Client: My target is the putative mRNA interferase YoeB from Herbaspirillum: MKLLMTPMAQEDFAFWRRQDGELARRIARLLRRLRDGDSLPAQQVSALPLRLQGLSSVRLNAEHRLVFERLRGRIVVHQCRFHY

My starting binder is a nanobody: QVQLQESGGGLVQAGGSLRLSCAASGRTSSIRKMGWFRQAPGKEREFVATVYVFFNLTVYADFVKGRFTLSRDNAKNMVYLQMNSLKPEDTAVYYCGALAVVVRGGRPGLYDYWGQGTQVTVSS

In silico complex, binder last:
């Protein structure tokens, strides 16, 4: 499965690699699970109420979320810092 | 922050064609994806086609089956939907939608923006 990261998602991930290596490693593991099509814990995944389509979020901690969507054969990651 | 205006709707016979246009204005550099959705009376709004700005990636709903083509102006402020081989079931209000980055309280986030819609009516 092809994983695509927007420029904002790339900047967010780079921020975590500099500022919080443990969270960056958690994000890296999450990105690999998404790419591989692995299921995620249902309590950590929420569908966003926005209506454009299949955006989902994964809770990283109280303050931060990873926002993604699944397309046919692809994952698009939109951000992995801040709360929407 | 982003304004969207559709045009090009109208009445057409089955088998005919229409080209919808969507003009974006405002903070258009913040748009992550942009596309078309439709809503028939009594139904929920449904996805038609969208383009992901930074990936040169266009995605279509399964019902499109090659009949519609989404394209983008090189200036990146216009998106078009060429609709061919139209069927009565394509009758709907077609909305342009965009997902954009907006900063609130110093924090970037993702927000939906919608146009007012343009009516497409396909007669038998």
């Amino acid at each position: 499965m092809k994983l695509l990261m927007t420029p904002m998602a790339q900047e967010d991930f780079a921020f975590w690699r500099r500022q919080d290596g443990e969270l960056a490693r958690r994000i890296a593991r999450l990105l690999r699970r998404l790419r591989d099509g692995d299921s995620l814990p249902a309590q950590q995944v929420s569908a966003l109420p926005l209506r454009l389509q299949g955006l989902s979020s994964v809770r990283l901690n109280a303050e931060h979320r990873l926002v993604f969507e699944r397309l046919r054969g692809r994952i698009v990651v939109h951000q992995c810092r801040f709360h929407y | 922050q982003v304004q969207l205006q559709e045009s090009g709707g109208g009445l057409v016979q089955a088998g005919g064609s229409l080209r919808l246009s969507c003009a974006a204005s405002g903070r258009t550099s913040s748009i992550r994806k942009m596309g078309w959705f439709r809503q028939a009376p009594g139904k929920e709004r449904e996805f038609v086609a969208t383009v992901y700005v930074f990936f040169n990636l266009t995605v279509y709903a399964d019902f499109v089956k090659g009949r519609f083509t989404l394209s983008r102006d090189n200036a990146k402020n216009m998106v078009y939907l060429q609709m061919n081989s139209l069927k009565p079931e394509d009758t709907a209000v077609y909305y342009c939608g965009a997902l954009a980055v907006v900063v609130r309280g110093g924090r970037p986030g993702l927000y939906d923006y919608w146009g007012q819609g343009t009516q497409v009516t396909v007669s038998s």

Where does it sit?

Consultant: Across the target's strand residues, including Val67, Glu69, Leu71, Val76 and His78, flanked by Pro7 and Met8 in a helix and by loops bearing Leu52 and Phe82. Numbering is sequential along each chain, not an antibody scheme. All structures and binding effects here are computed, not measured. Each variant is built on and compared with the best design so far, the reference.

Client: What do S29F and R32H together do to affinity?

Consultant: They are predicted to raise it, and both carry forward. In CDR1, Arg32 only grazes target Met8, whereas His32 rests against target Thr6, Met8 and His78 and hydrogen-bonds to His78. Position 29 makes no lasting contact either way, so the compact histidine is the likelier cause, though it is not tested alone.

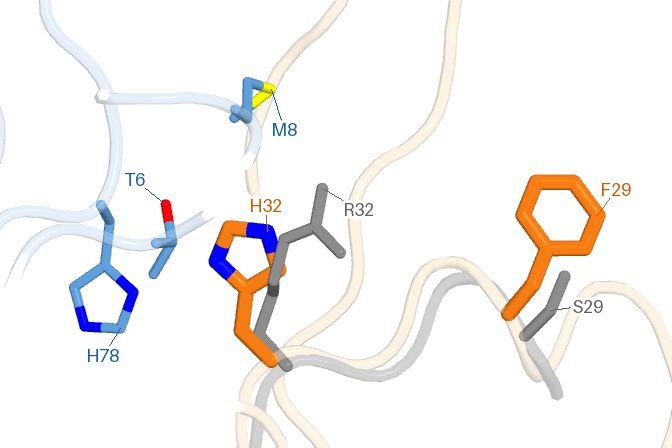
R32H and S29F with target Thr6, Met8 and His78, old side chains in gray, new in orange and target residues in blue. Each close-up shows one of several predicted models, with close polar atoms joined by dashes; the text counts only contacts that most of the models share.

Client: Is the F55L, L99M, P108A variant an improvement?

Consultant: No, a predicted regression. In CDR2, Phe55 covers target Leu4, Met5, Thr6 and Val76; the smaller leucine keeps only Leu4 and Thr6. In CDR3, Met99 trades target Leu55 for Leu52, and Ala108 loses proline's contact with target Phe82. Binder His32 also loses its hydrogen bond, so several losses may contribute.

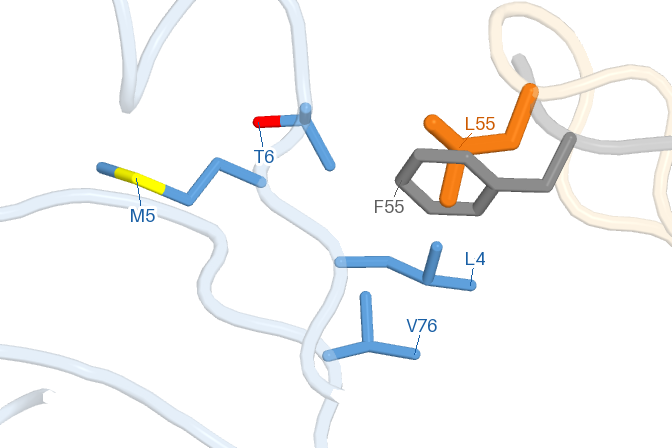
F55L with target Leu4, Met5, Thr6 and Val76.

Client: Would F54Y with L99M bind better or worse?

Consultant: Worse than the reference, by prediction. Tyr54 in CDR2 meets target Thr6 and Pro7 just as phenylalanine does, and Met99 adds target Leu52 to Leu55 and His78. These contacts do not explain the decline.

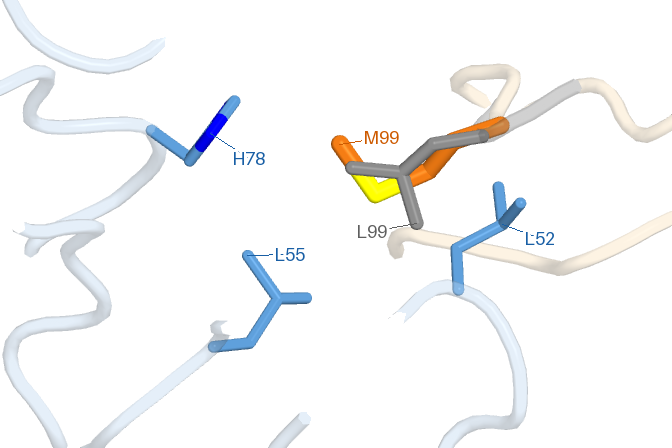
L99M with target Leu52, Leu55 and His78.

Client: Do N56D and G105N make the binder weaker?

Consultant: No, stronger in the model, and both join the reference. Neither position, in CDR2 and CDR3 respectively, holds a steady target contact before or after, so any benefit is presumably indirect.

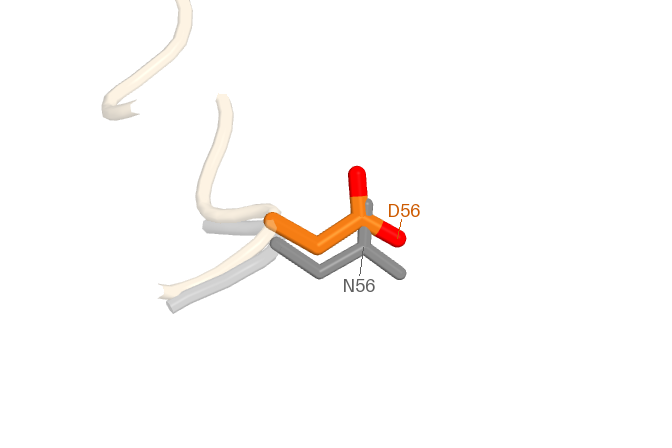
N56D, with no target residue close enough to draw.

Client: How do M34I, V101P and R107K affect affinity?

Consultant: Predicted affinity stays about the same, so the reference stands. In CDR3, Lys107 replaces arginine's hydrogen bond to the backbone of target Glu63 with a salt bridge to that residue, still touching target Phe82. Pro101 meets target Met8 as valine does, and position 34 in CDR1 stays off the interface.

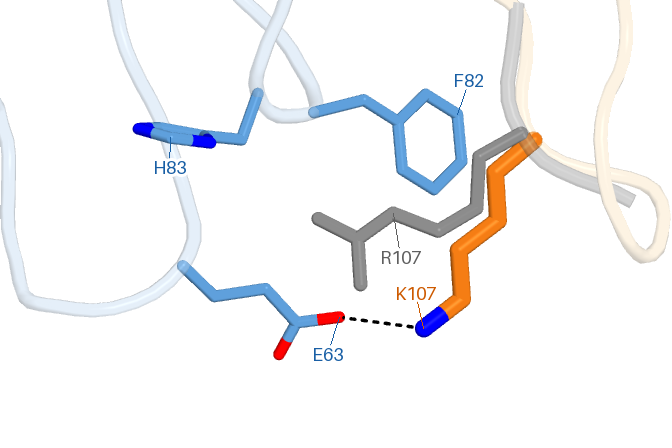
R107K with target Glu63, Phe82 and His83.

Client: Does L110I with D112S improve binding?

Consultant: No, the model shows a large regression. In CDR3, Asp112 lies against target Leu50 and Leu52 and hydrogen-bonds to the backbone of Arg51 and Leu52. Serine, shorter and uncharged, loses those bonds, probably loosening the hold on that loop. Ile110, branched nearer its backbone than leucine, swaps target Val67 for Gln79.

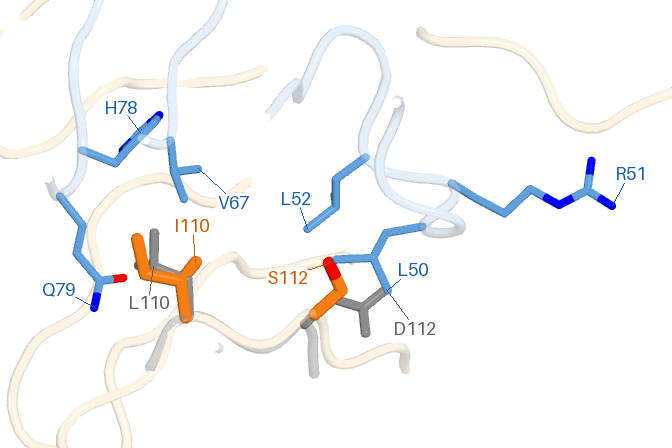
L110I and D112S with target Leu50, Arg51, Leu52, Val67, His78 and Gln79.

Client: Is F55N with L110K better or worse?

Consultant: Far worse in the prediction, which cannot place the binder reliably. New contacts are therefore unknown. Phe55 by target Leu4 and Val76, and Leu110 by target Val67, cover greasy surface that a polar amide and a charged amine would probably suit poorly.

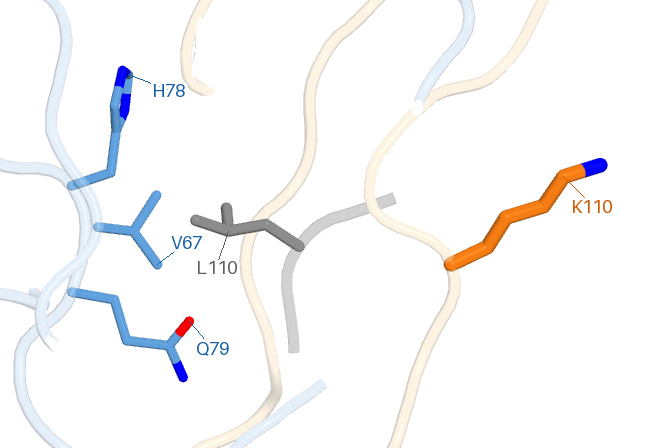
L110K laid onto the earlier design's pose, with target Val67, His78 and Gln79.

Client: Do Y52E and L57G weaken binding?

Consultant: Yes, it is predicted to be much weaker. Tyr52 in CDR2 hydrogen-bonds to target Glu69 and lies over Leu71 and Val76. Glutamate keeps only Val76 and may be repelled by Glu69. Gly57 lacks the side chain that leucine rests against target Arg74.

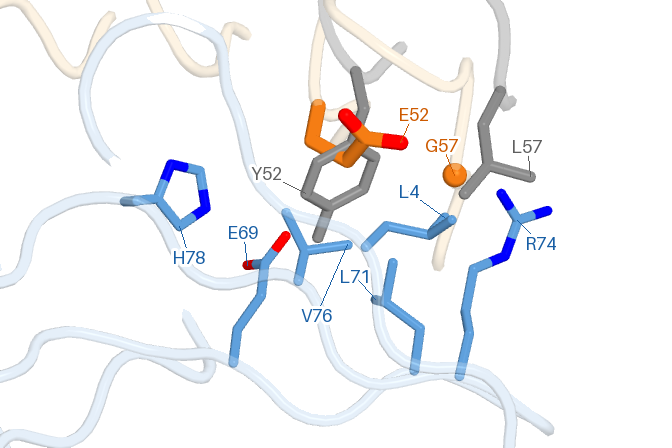
Y52E and L57G with target Glu69, Leu71, Arg74 and Val76.

Client: What do V101P, R107K and Y111S do to affinity?

Consultant: They raise predicted affinity and enter the reference. Lys107 again pairs with target Glu63, while Pro101 and Ser111 only brush the target, and binder Arg104 gains a hydrogen bond to the backbone of target Tyr84. V101P and R107K gave no net gain alongside M34I, so removing bulky Tyr111 may help CDR3 settle, but no variant isolates it.

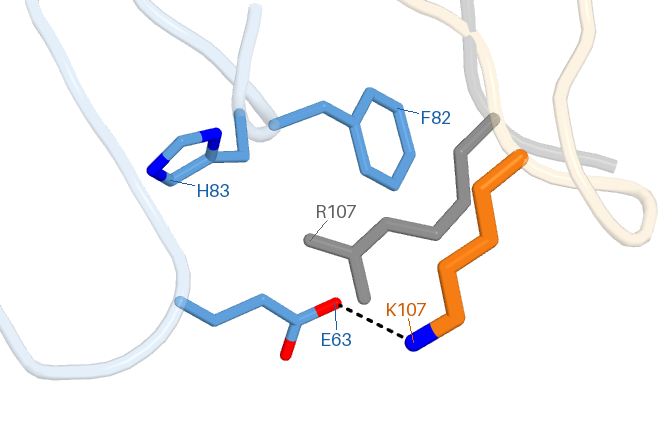
R107K with target Glu63, Phe82 and His83.

Client: Is Y52L with P101V an improvement?

Consultant: No, a large computed regression. The binder's new Leu52 still meets target Leu71 and Val76 but loses Glu69 and His78, suggesting that hydrophobicity alone is insufficient here. Val101 restores contact with target Met8 without rescuing the variant.

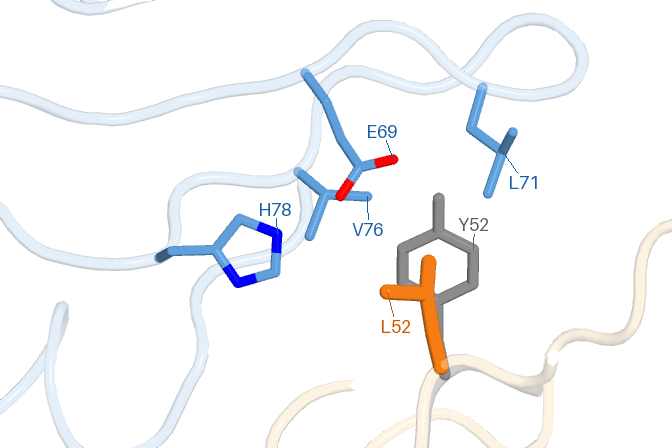
Y52L with target Glu69, Leu71, Val76 and His78.

Client: Would F54V with K107T bind better or worse?

Consultant: Far worse, the model says. Val54 no longer reaches target Thr6 and Pro7, Thr107 cannot form the salt bridge to target Glu63, and the binder shifts position. Both shorter side chains give up a foothold, so either could be responsible.

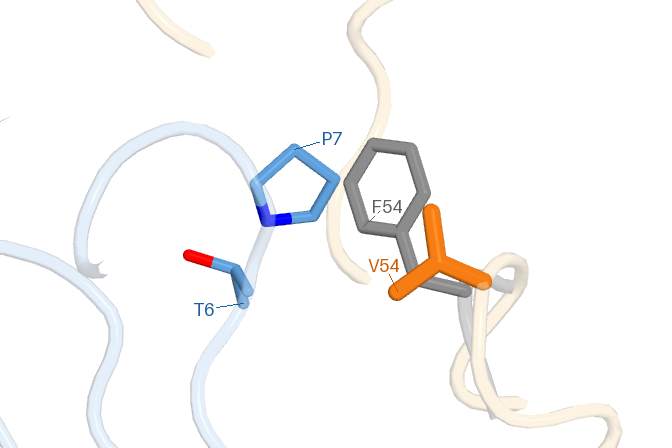
F54V with target Thr6 and Pro7.

Client: Do V59T and G109R make it weaker?

Consultant: Yes, much weaker by prediction. Position 59 in CDR2 only skims target Leu71 either way. In CDR3, Gly109 lies near target Gln79, His83 and Tyr84; arginine leans on Tyr84, and binder Arg104 loses its hydrogen bond there. The loop may need glycine's small size or flexibility.

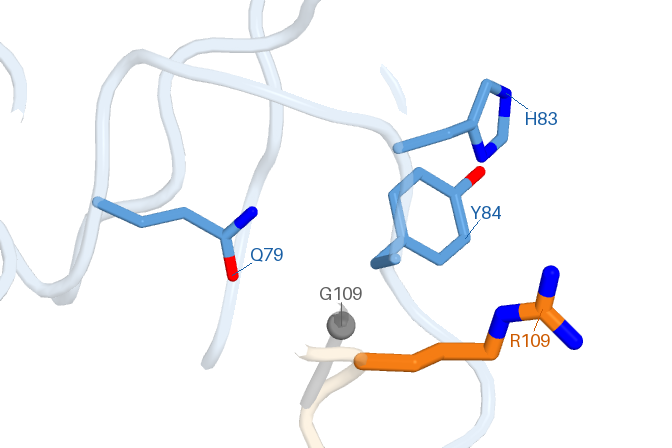
G109R with target Gln79, His83 and Tyr84.

Client: What happens to affinity with Y52H and K107R?

Consultant: Predicted affinity falls sharply. His52 keeps the hydrogen bond to target Glu69 but loses contact with target His78, while Arg107 retains the salt bridge and adds target Phe82. Elsewhere, binder Leu110 leaves target Val67, and binder Asp112 loses a bond to the target backbone. Hydrogen bonding to Glu69 alone seems insufficient.

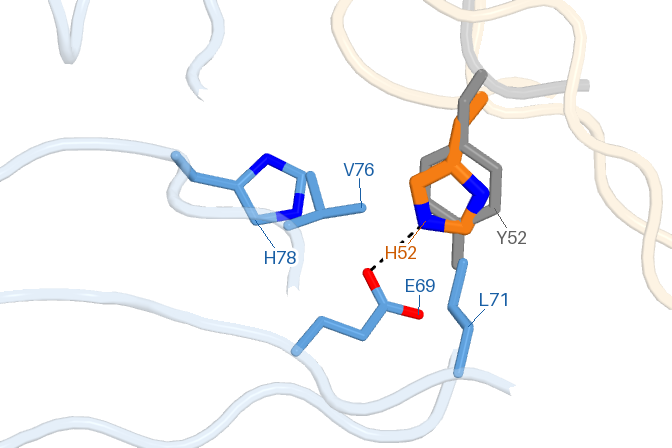
Y52H with target Glu69, Leu71, Val76 and His78.

Client: Does K33N with L110V improve things?

Consultant: No, it is a large predicted regression. Lys33 in CDR1 lies along target Leu52 and forms a salt bridge with Glu69; short, neutral asparagine does neither. Val110 hydrogen-bonds through its backbone to target Gln79 but loses Val67. Lost charge and lost reach could both matter.

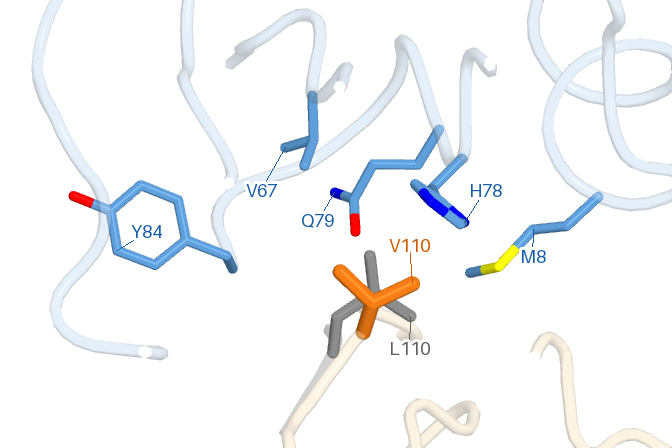
L110V with target Val67, His78 and Gln79.

Client: Is Y52Q with L99F better or worse?

Consultant: Far worse than the reference, as modelled. Gln52 retains target Leu71, Val76 and His78 but not the bond to Glu69. Phe99 trades target Leu52 for Leu50, and its bulk may disturb that loop, where binder Asp112 loses a hydrogen bond.

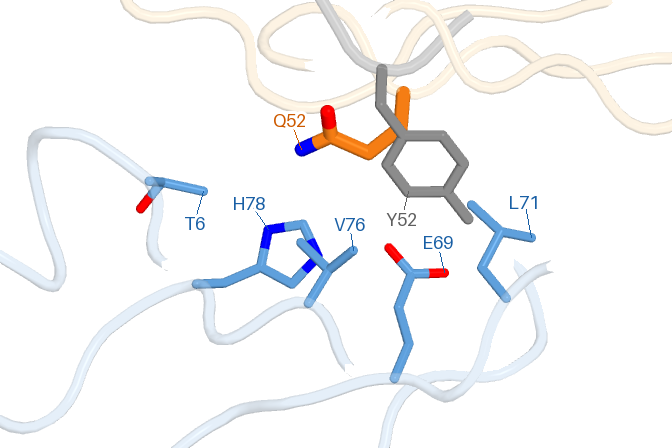
Y52Q with target Glu69, Leu71, Val76 and His78.

Client: Do Y52S and L110F weaken it?

Consultant: Yes, greatly, in the prediction. Ser52 hardly reaches target Glu69 and Leu71, so a hydroxyl without the ring seems inadequate. Phe110 gains target Met8 and His78 but gives up Val67.

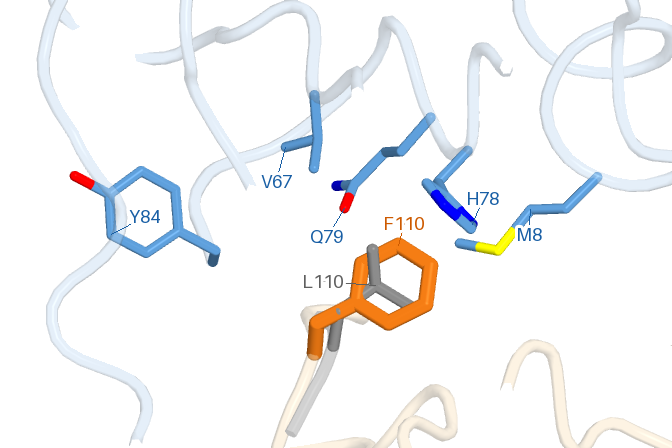
L110F with target Met8, Val67, His78 and Gln79.

Client: What do H32R and Y52F do to affinity?

Consultant: They are expected to reduce it greatly. Phe52 preserves tyrosine's ring contacts but lacks the hydroxyl that bonds to target Glu69. Arg32 hydrogen-bonds to target Gln79 and the His78 backbone, yet loses histidine's fit against Thr6 and Met8. Their separate costs are unknown.

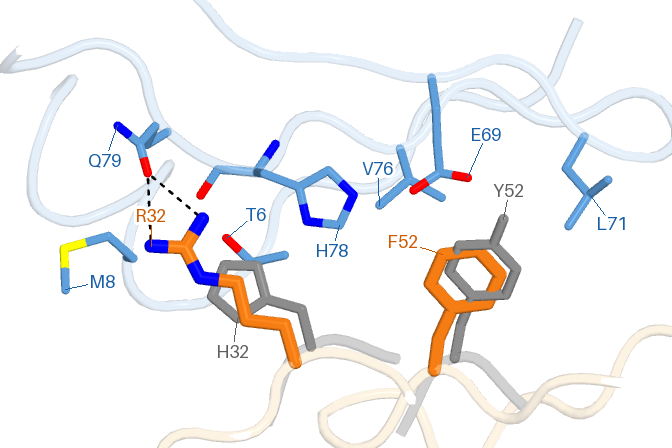
Y52F and H32R with target Thr6, Met8, Glu69, His78 and Gln79.

Client: Which design is best overall?

Consultant: The one carrying S29F, R32H, N56D, V101P, G105N, R107K and Y111S. It is predicted to bind far better than the start, with a confidently modelled interface.

Its sequence is: QVQLQESGGGLVQAGGSLRLSCAASGRTFSIHKMGWFRQAPGKEREFVATVYVFFDLTVYADFVKGRFTLSRDNAKNMVYLQMNSLKPEDTAVYYCGALAPVVRNGKPGLSDYWGQGTQVTVSS

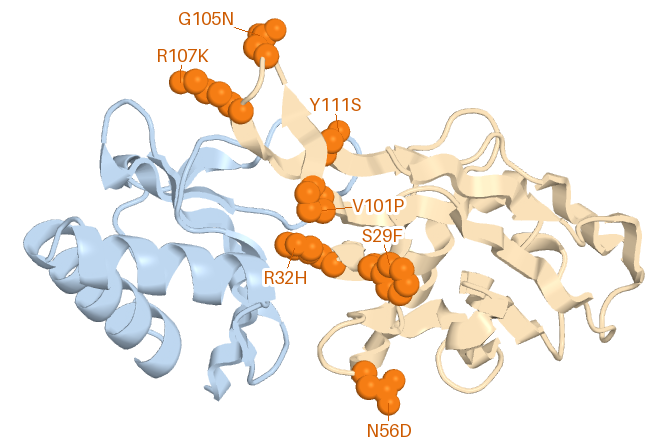
The whole final complex, target pale blue and binder pale orange, with side chains that differ from the start as orange spheres.

Client: So what does this target want from a binder?

Consultant: Substitutions always came in groups, so single positions are inferences. At the center, the predictions favor Tyr52, offering both a broad ring and a hydroxyl, and positively charged Lys33, both engaging target Glu69. They favor His32 against target Met8 and His78, and phenylalanines at 54 and 55 over the target's Leu4 to Pro7 stretch.

In CDR3, they favor leucines at 99 and 110 for target Leu52, Leu55 and Val67, Asp112 for the backbone of target Arg51 and Leu52, and a long, positive side chain at 107 for target Glu63. They argue against replacing Tyr52, shortening these anchors, putting polar groups on the greasy patches, or adding bulk at Gly109.